Fitting a Helical Minibinder to a Streptomyces NUDIX Hydrolase

A surface that mixes charged and nonpolar groups poses a chemical problem: a binder must cover the nonpolar parts without stripping water from charges it cannot pair. The site on this Streptomyces NUDIX hydrolase was such a surface, with arginines and acidic residues lying among tryptophan, proline and alanine.

Target sequence: MPDRRREGPGGLTSVPADPAHGPEQPFVGSPRTTRYRLRLGAWGIWVELTASASVGAGVPVTGERVADGVWLDVSPVLAHPPSDRRGKRLTAGEAAWLRRGLALAGPALAARGPCAHTLVTVDRVLFPEADFQPEGLAAALLRWAEEEFGLAPHPVRAHFDRGANRYVFRWPAGQGRLTRP

Starting binder sequence: QGPDGRITPAQRAALEAALALVRRLQRRVARDTAALRRRGGGSPADRQEARELRFLKNVYAEDERLLLQLLAQ

Structure prediction before any mutation:
Amino acid sequence: MPDRRREGPGGLTSVPADPAHGPEQPFVGSPRTTRYRLRLGAWGIWVELTASASVGAGVPVTGERVADGVWLDVSPVLAHPPSDRRGKRLTAGEAAWLRRGLALAGPALAARGPCAHTLVTVDRVLFPEADFQPEGLAAALLRWAEEEFGLAPHPVRAHFDRGANRYVFRWPAGQGRLTRP
Amino acid sequence: QGPDGRITPAQRAALEAALALVRRLQRRVARDTAALRRRGGGSPADRQEARELRFLKNVYAEDERLLLQLLAQ
């Protein structure tokens, strides 16, 4: 069965991702909310992110490829109604940080099963206006993927640069190559 | 950061700007909270908004406290 988002009756059954499970068979995970918080100074980064995964053998019909076998759909957060306080509408530049964050999990996801395609759909993000830096979106989605799929934590590091009044993130190289289109 | 580990004038200006932003956001939270109370706040959507306003109130209060602590140096 081609991997697709569950849209109605008769679709793939939603099940939680098994942390040790390699994605050799189709499944649709339940939505998961991840809270990423970093505070090394007087203000912090706090991102709440809700997303879900679909895994299957077919290339997803939505989203864009961010790594070998890994696809991301950010259309819900790009289209979020500005008046709806349950989330934030992202700019394209902010959404690019989601893409970067998921791509960092790519090697670990690819290692779970050959020829599997993982589609991650980001349904909602929320953050306090004063406690946000776009890099937090990448860190939050990376942590979401680690929780959803039971991956070892990525060695991302951050410090607060007092001179620039901003957080600086370092994203050490991943756990393997993803060279396939 | 200055030679003695104290904040520089440029850092102080940045902290003051951050404090002004936090206080502006605190006023918005207070306004929205009052509006929610006037509506009664009982619907499921109102209860979710109340939760989110309490969350923001707590975050910004902590930010203000820490910013004031740093500015007192």

All structures and binding changes were computed rather than measured, and reflect how a structure prediction model judged each variant's interface.

1. The first candidate, L25K, replaced a leucine in binder helix 1 that lay against target loop residues E129 and A130. Predicted affinity declined steeply from that of the starting design, and no reliable pose emerged. Although E129 offered an opposite charge, this position probably needed nonpolar packing more than an ion pair.

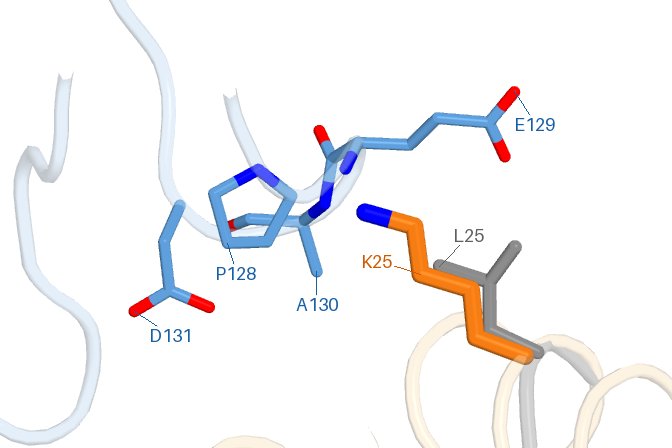
L25K is laid onto the earlier pose near target P128, E129, A130 and D131, with the old side chain gray, the new one orange and target residues blue. Only one of the repeated predictions is pictured each time, with dashes for its possible hydrogen bonds; the text goes by what most predictions agree on, which may be fewer bonds.

2. The swap Y60R changed a helix 2 tyrosine that rested on target P128 and A130 and hydrogen-bonded to the E129 backbone. What followed was a severe impairment of modelled binding. The binder could not be placed with confidence, which suggested that flexible, charged arginine was a poor substitute for the ring and its hydroxyl.

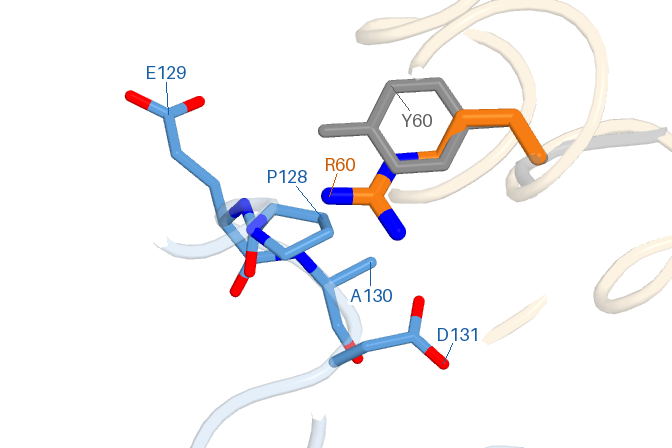
Y60R is overlaid on the earlier pose beside target P128, E129, A130 and D131.

3. In helix 1, R28Y replaced an arginine that formed a salt bridge with target E129. For this candidate, binding was expected to deteriorate. Its pose was uncertain, but the loss of charge pairing offered a plausible explanation.

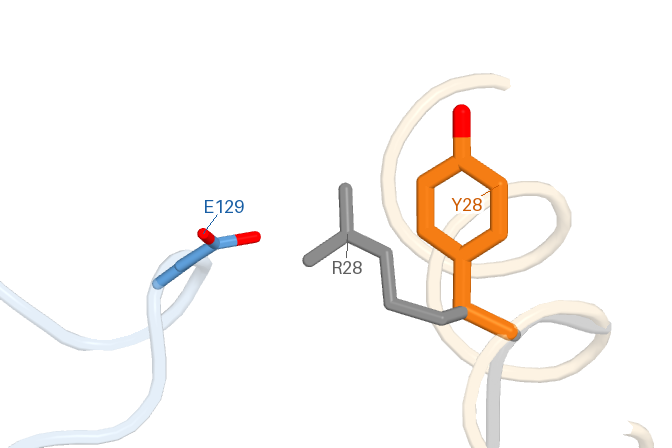
R28Y is superimposed on the earlier pose next to target E129.

4. L25N put a small, neutral amide where leucine had touched target E129 and A130. In the prediction, the swap seemed to hurt binding badly, and it gave no dependable pose. Taken with the lysine result, this pointed to lost hydrophobic contact as the common cause.

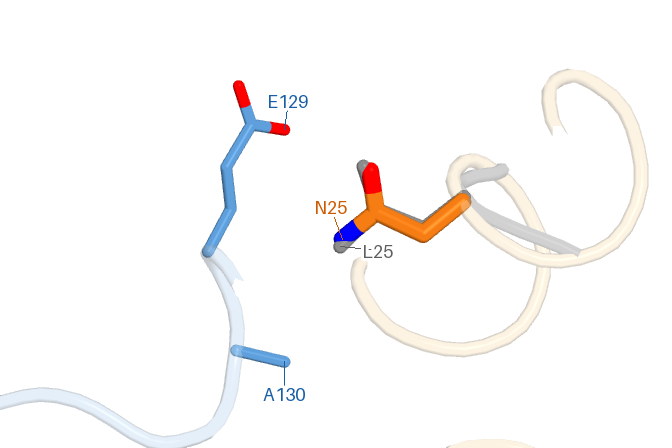
L25N is laid onto the earlier pose beside target E129 and A130.

5. Y60L substituted leucine for the tyrosine that covered target P128 and A130 and bonded to the E129 backbone. According to the prediction, this candidate bound far worse than the starting design. No trustworthy pose was obtained. Hydrophobicity alone appeared insufficient here, although neither replacement separated the value of the ring from that of the hydroxyl.

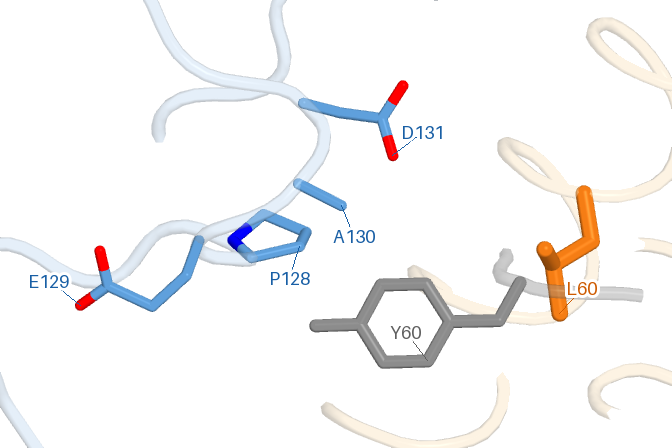
Y60L is shown with target P128, E129, A130 and D131.

6. L56P placed proline in helix 2, at a leucine that contacted target P128. The swap amounted to a major downgrade in computed binding and left the pose unresolved. Proline lacks the amide hydrogen needed for helical hydrogen bonding, so it may have distorted the helix as well as removing a contact.

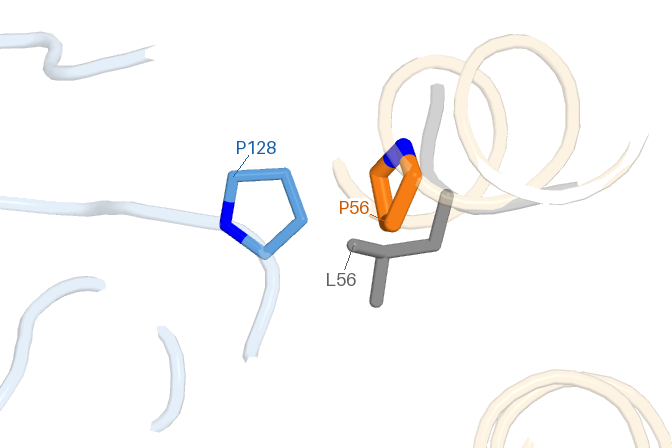
L56P is overlaid on the earlier pose near target P128.

7. D63R reversed the charge of a helix 2 aspartate that paired with target R39 but also lay near the acidic target residue D131. Predicted affinity fell far below that of the starting design. With no credible pose to inspect, the likeliest inference was that replacing attraction to target R39 with repulsion outweighed any relief near D131.

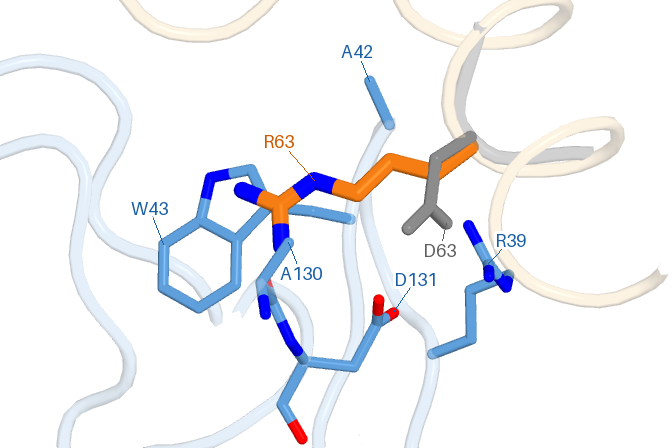
D63R is superimposed on the earlier pose among target R39, A42, W43, A130 and D131.

8. The binder was next changed by F55L, which removed a helix 2 ring lying against target W46 and P128. The result was impaired binding in the model, without a well-defined pose. Leucine probably offered the tryptophan less surface than a flat aromatic ring did. The starting sequence remained the best design so far.

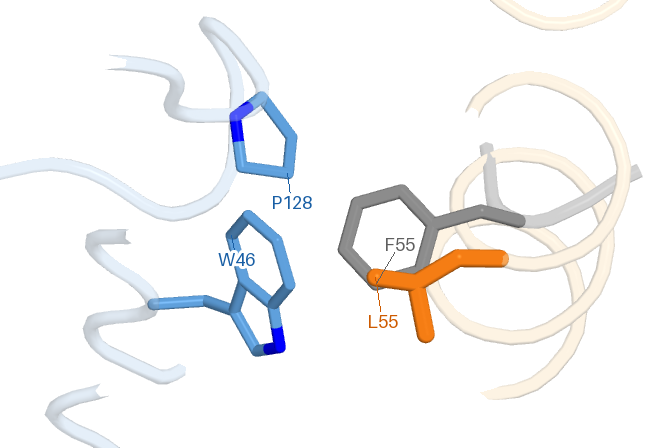
F55L is shown beside target W46 and P128.

9. L21Y enlarged a helix 1 leucine that touched target A130. For this candidate, predicted binding improved. Y21 kept the A130 contact, while elsewhere binder E49 and E52 settled against target R85, with E49 forming a salt bridge. The larger ring may have adjusted how the helices sat on the target. L21Y was carried forward.

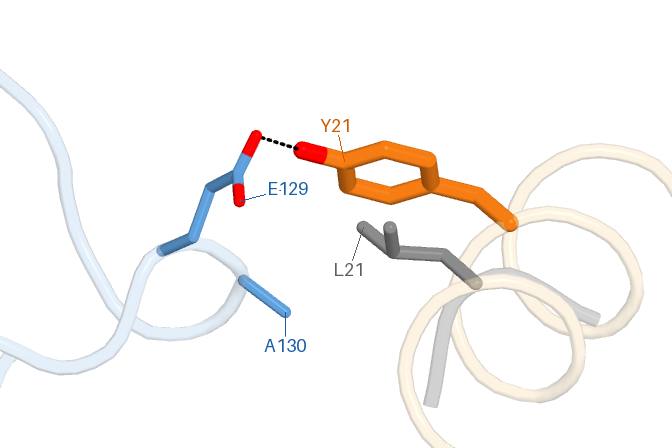
L21Y is shown with target E129 and A130.

10. On that background, L70E introduced an acid in helix 2, where leucine only grazed target A42 and R162. The swap appeared roughly neutral for modelled binding. E70 formed a salt bridge with target R162 and binder V59 reached target W46, but binder E52 lost a salt bridge to target R85. These changes may have cancelled out, and the swap was not kept.

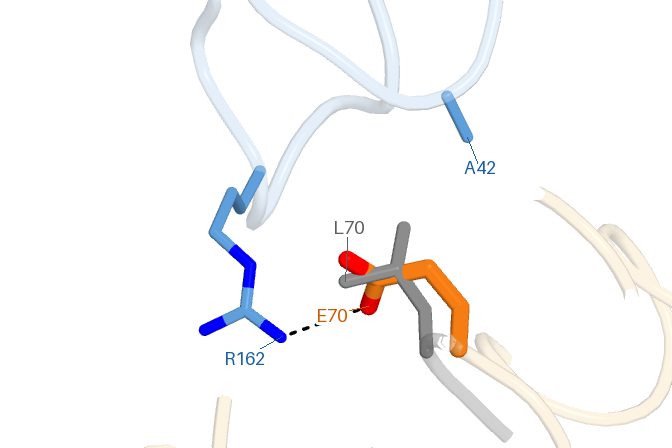
L70E is shown near target A42 and R162.

11. L67V shortened a helix 2 side chain that rested on target A42. The model predicted much weaker binding than for the best design so far and settled on no convincing pose. Valine has less reach than leucine, and its beta branching suits helices less well, so either property could have been responsible.

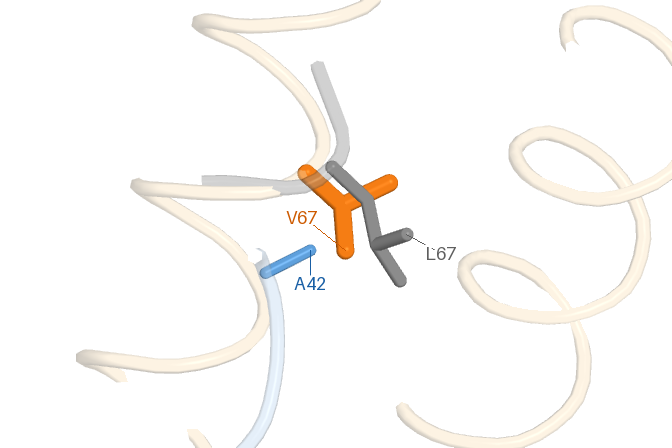
L67V is shown next to target A42.

12. L25N was tried again, now alongside Y21, at the leucine contacting target E129 and A130. It represented a large downgrade in predicted binding, again with no reliable pose. The nearby tyrosine apparently could not compensate for the missing leucine.

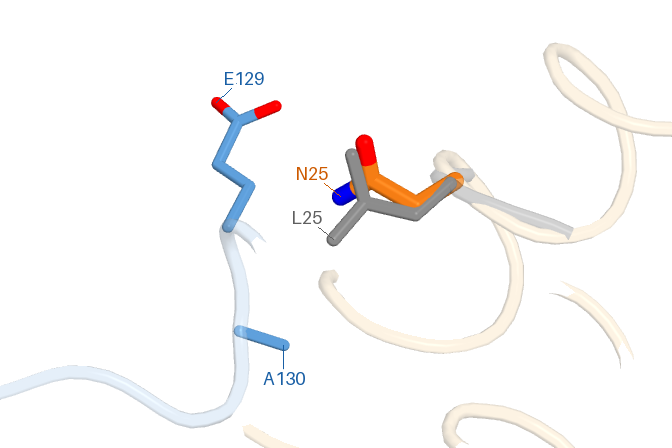
L25N is laid onto the earlier design's pose near target E129 and A130.

13. Q11S trimmed a helix 1 glutamine that, in the best design so far, only brushed target R162 and G163. Computed affinity dropped sharply, and the binder's placement became uncertain. Such light contacts did not explain so large an effect.

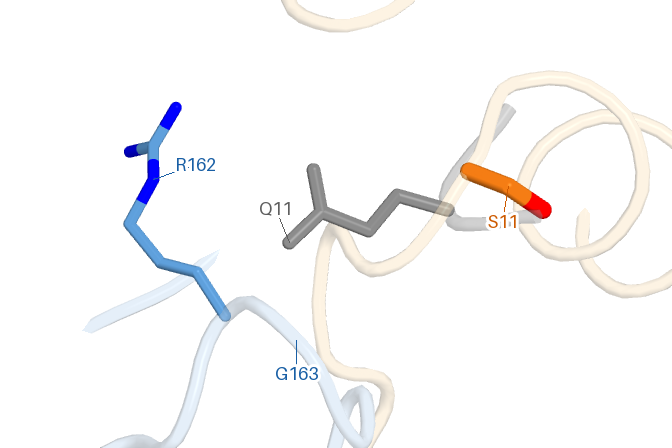
Q11S is overlaid on the earlier pose beside target R162 and G163.

14. A18K placed a long, basic side chain at a helix 1 position that had no consistent contact with the target. What followed was a large enhancement of predicted binding. K18 lay against target W43 and A130 and hydrogen-bonded to the A130 backbone. Binder V59 and L67 also gained contact with target W46 and W43, respectively.

Lysine probably suited the spot because its hydrocarbon stem could cover tryptophan while its amino group reached a backbone oxygen. These gains seemed to outweigh two costs: binder E52 lost its packing and salt bridge with target R85, and binder R28 approached the like-charged target K88. A18K joined L21Y in the best design so far.

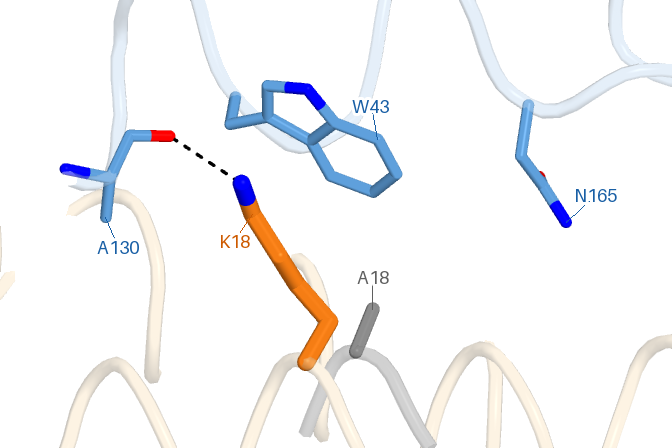
A18K is shown with target W43, A130 and N165.

15. K18Q exchanged that lysine, with its contacts to target W43 and A130, for a neutral amide. Binding of this candidate was expected to weaken. Q18 still touched W43 but neither packed against A130 nor bonded to its backbone. Binder Y21 also lost contact with target E129, and binder L67 with target W43. Lysine's extra reach or charged tip therefore seemed important, and K18 was retained.

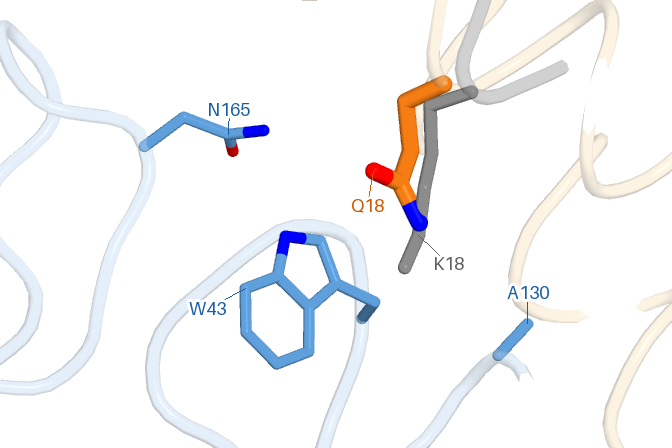
K18Q is shown beside target W43, A130 and N165.

16. V59R replaced a helix 2 valine that sat against target W46, P128 and D131. The swap appeared to hurt computed binding greatly. R59 kept the W46 and D131 contacts and formed a salt bridge with D131, but it left P128 and came close to target R39. Binder E62 and L67 lost their packing against target R39 and W43, respectively. Repulsion and lost packing probably cost more than the new ion pair returned.

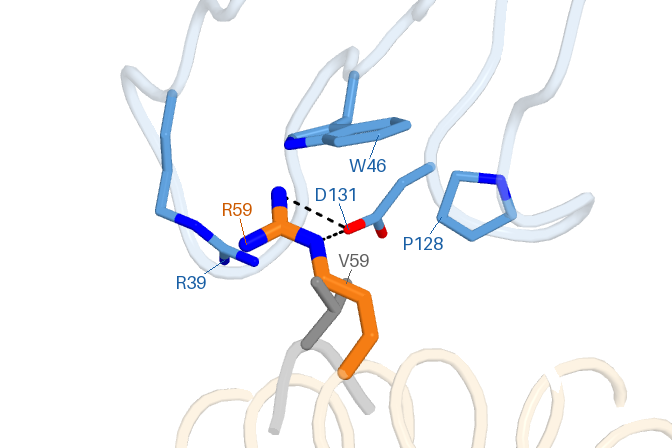
V59R is shown among target R39, W46, P128 and D131.

17. V59W put a broad indole ring in place of the same valine, beside target W46, P128 and D131. According to the prediction, this candidate bound better than the best design so far, and the swap was kept. W59 preserved those contacts, extended to target strand residues R37, R39, G44 and I45, and hydrogen-bonded to D131. Binder K18 added a hydrogen bond to the target A42 backbone and a salt bridge with target D131.

In exchange, binder F55, Y60 and D63 lost packing against target P128, A130 and W43, respectively, and the binder's own R39 neared target R85. Tryptophan likely filled space that valine had left empty, without bringing arginine's positive charge.

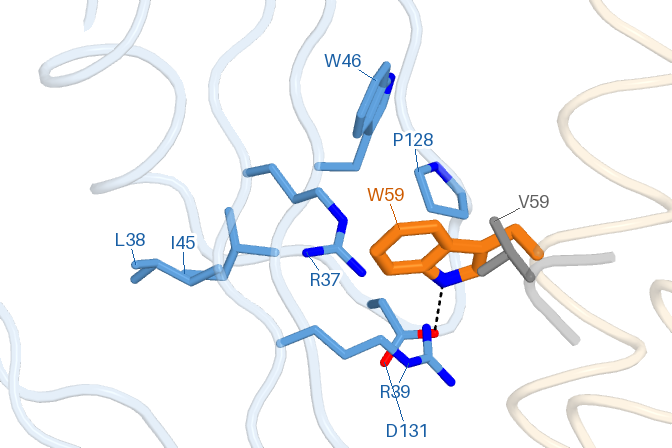
V59W is shown with target R37, L38, R39, I45, W46, P128 and D131.

The best design overall was A18K/L21Y/V59W. It was predicted to bind far better than the starting design, and its interface was modelled with confidence.

Final binder sequence: QGPDGRITPAQRAALEAKLAYVRRLQRRVARDTAALRRRGGGSPADRQEARELRFLKNWYAEDERLLLQLLAQ

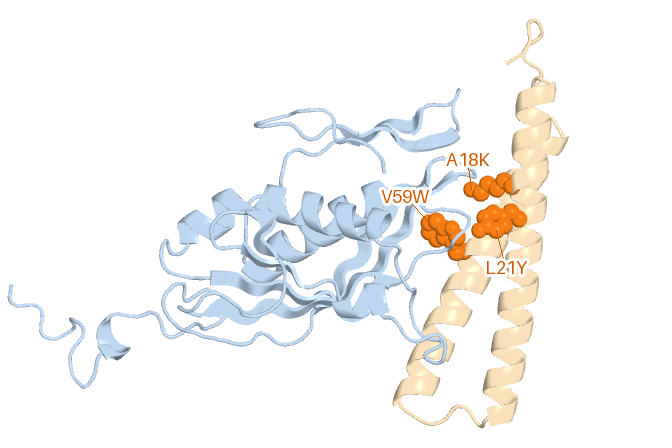
The final complex is shown with the target pale blue, the binder pale orange and the side chains changed by A18K/L21Y/V59W as orange spheres.

The predictions favored a binder that enclosed the target loop from P128 to D131 and covered target W43 and W46. On helix 1, this meant lysine at position 18 for packing and backbone hydrogen bonding, tyrosine at 21 and nonpolar leucine at 25. On helix 2, it meant aromatic residues at 55, 59 and 60, the latter two also supplying hydrogen bonds, with leucines at 56 and 67. Around this core, binder R28 paired with target E129 and binder D63 with target R39. Binder Q11 was preferred to serine for unclear reasons, whereas position 70 accepted either leucine or glutamate.

The predictions disfavored polar residues at binder position 25, proline at 56, valine at 67, glutamine at 18, loss of the rings at 55 or 60, loss of the charge at 28, and arginine at 59 or 63, close to target R39. An added salt bridge did not by itself ensure better predicted binding, which seemed to depend on packing and neighboring charges as well.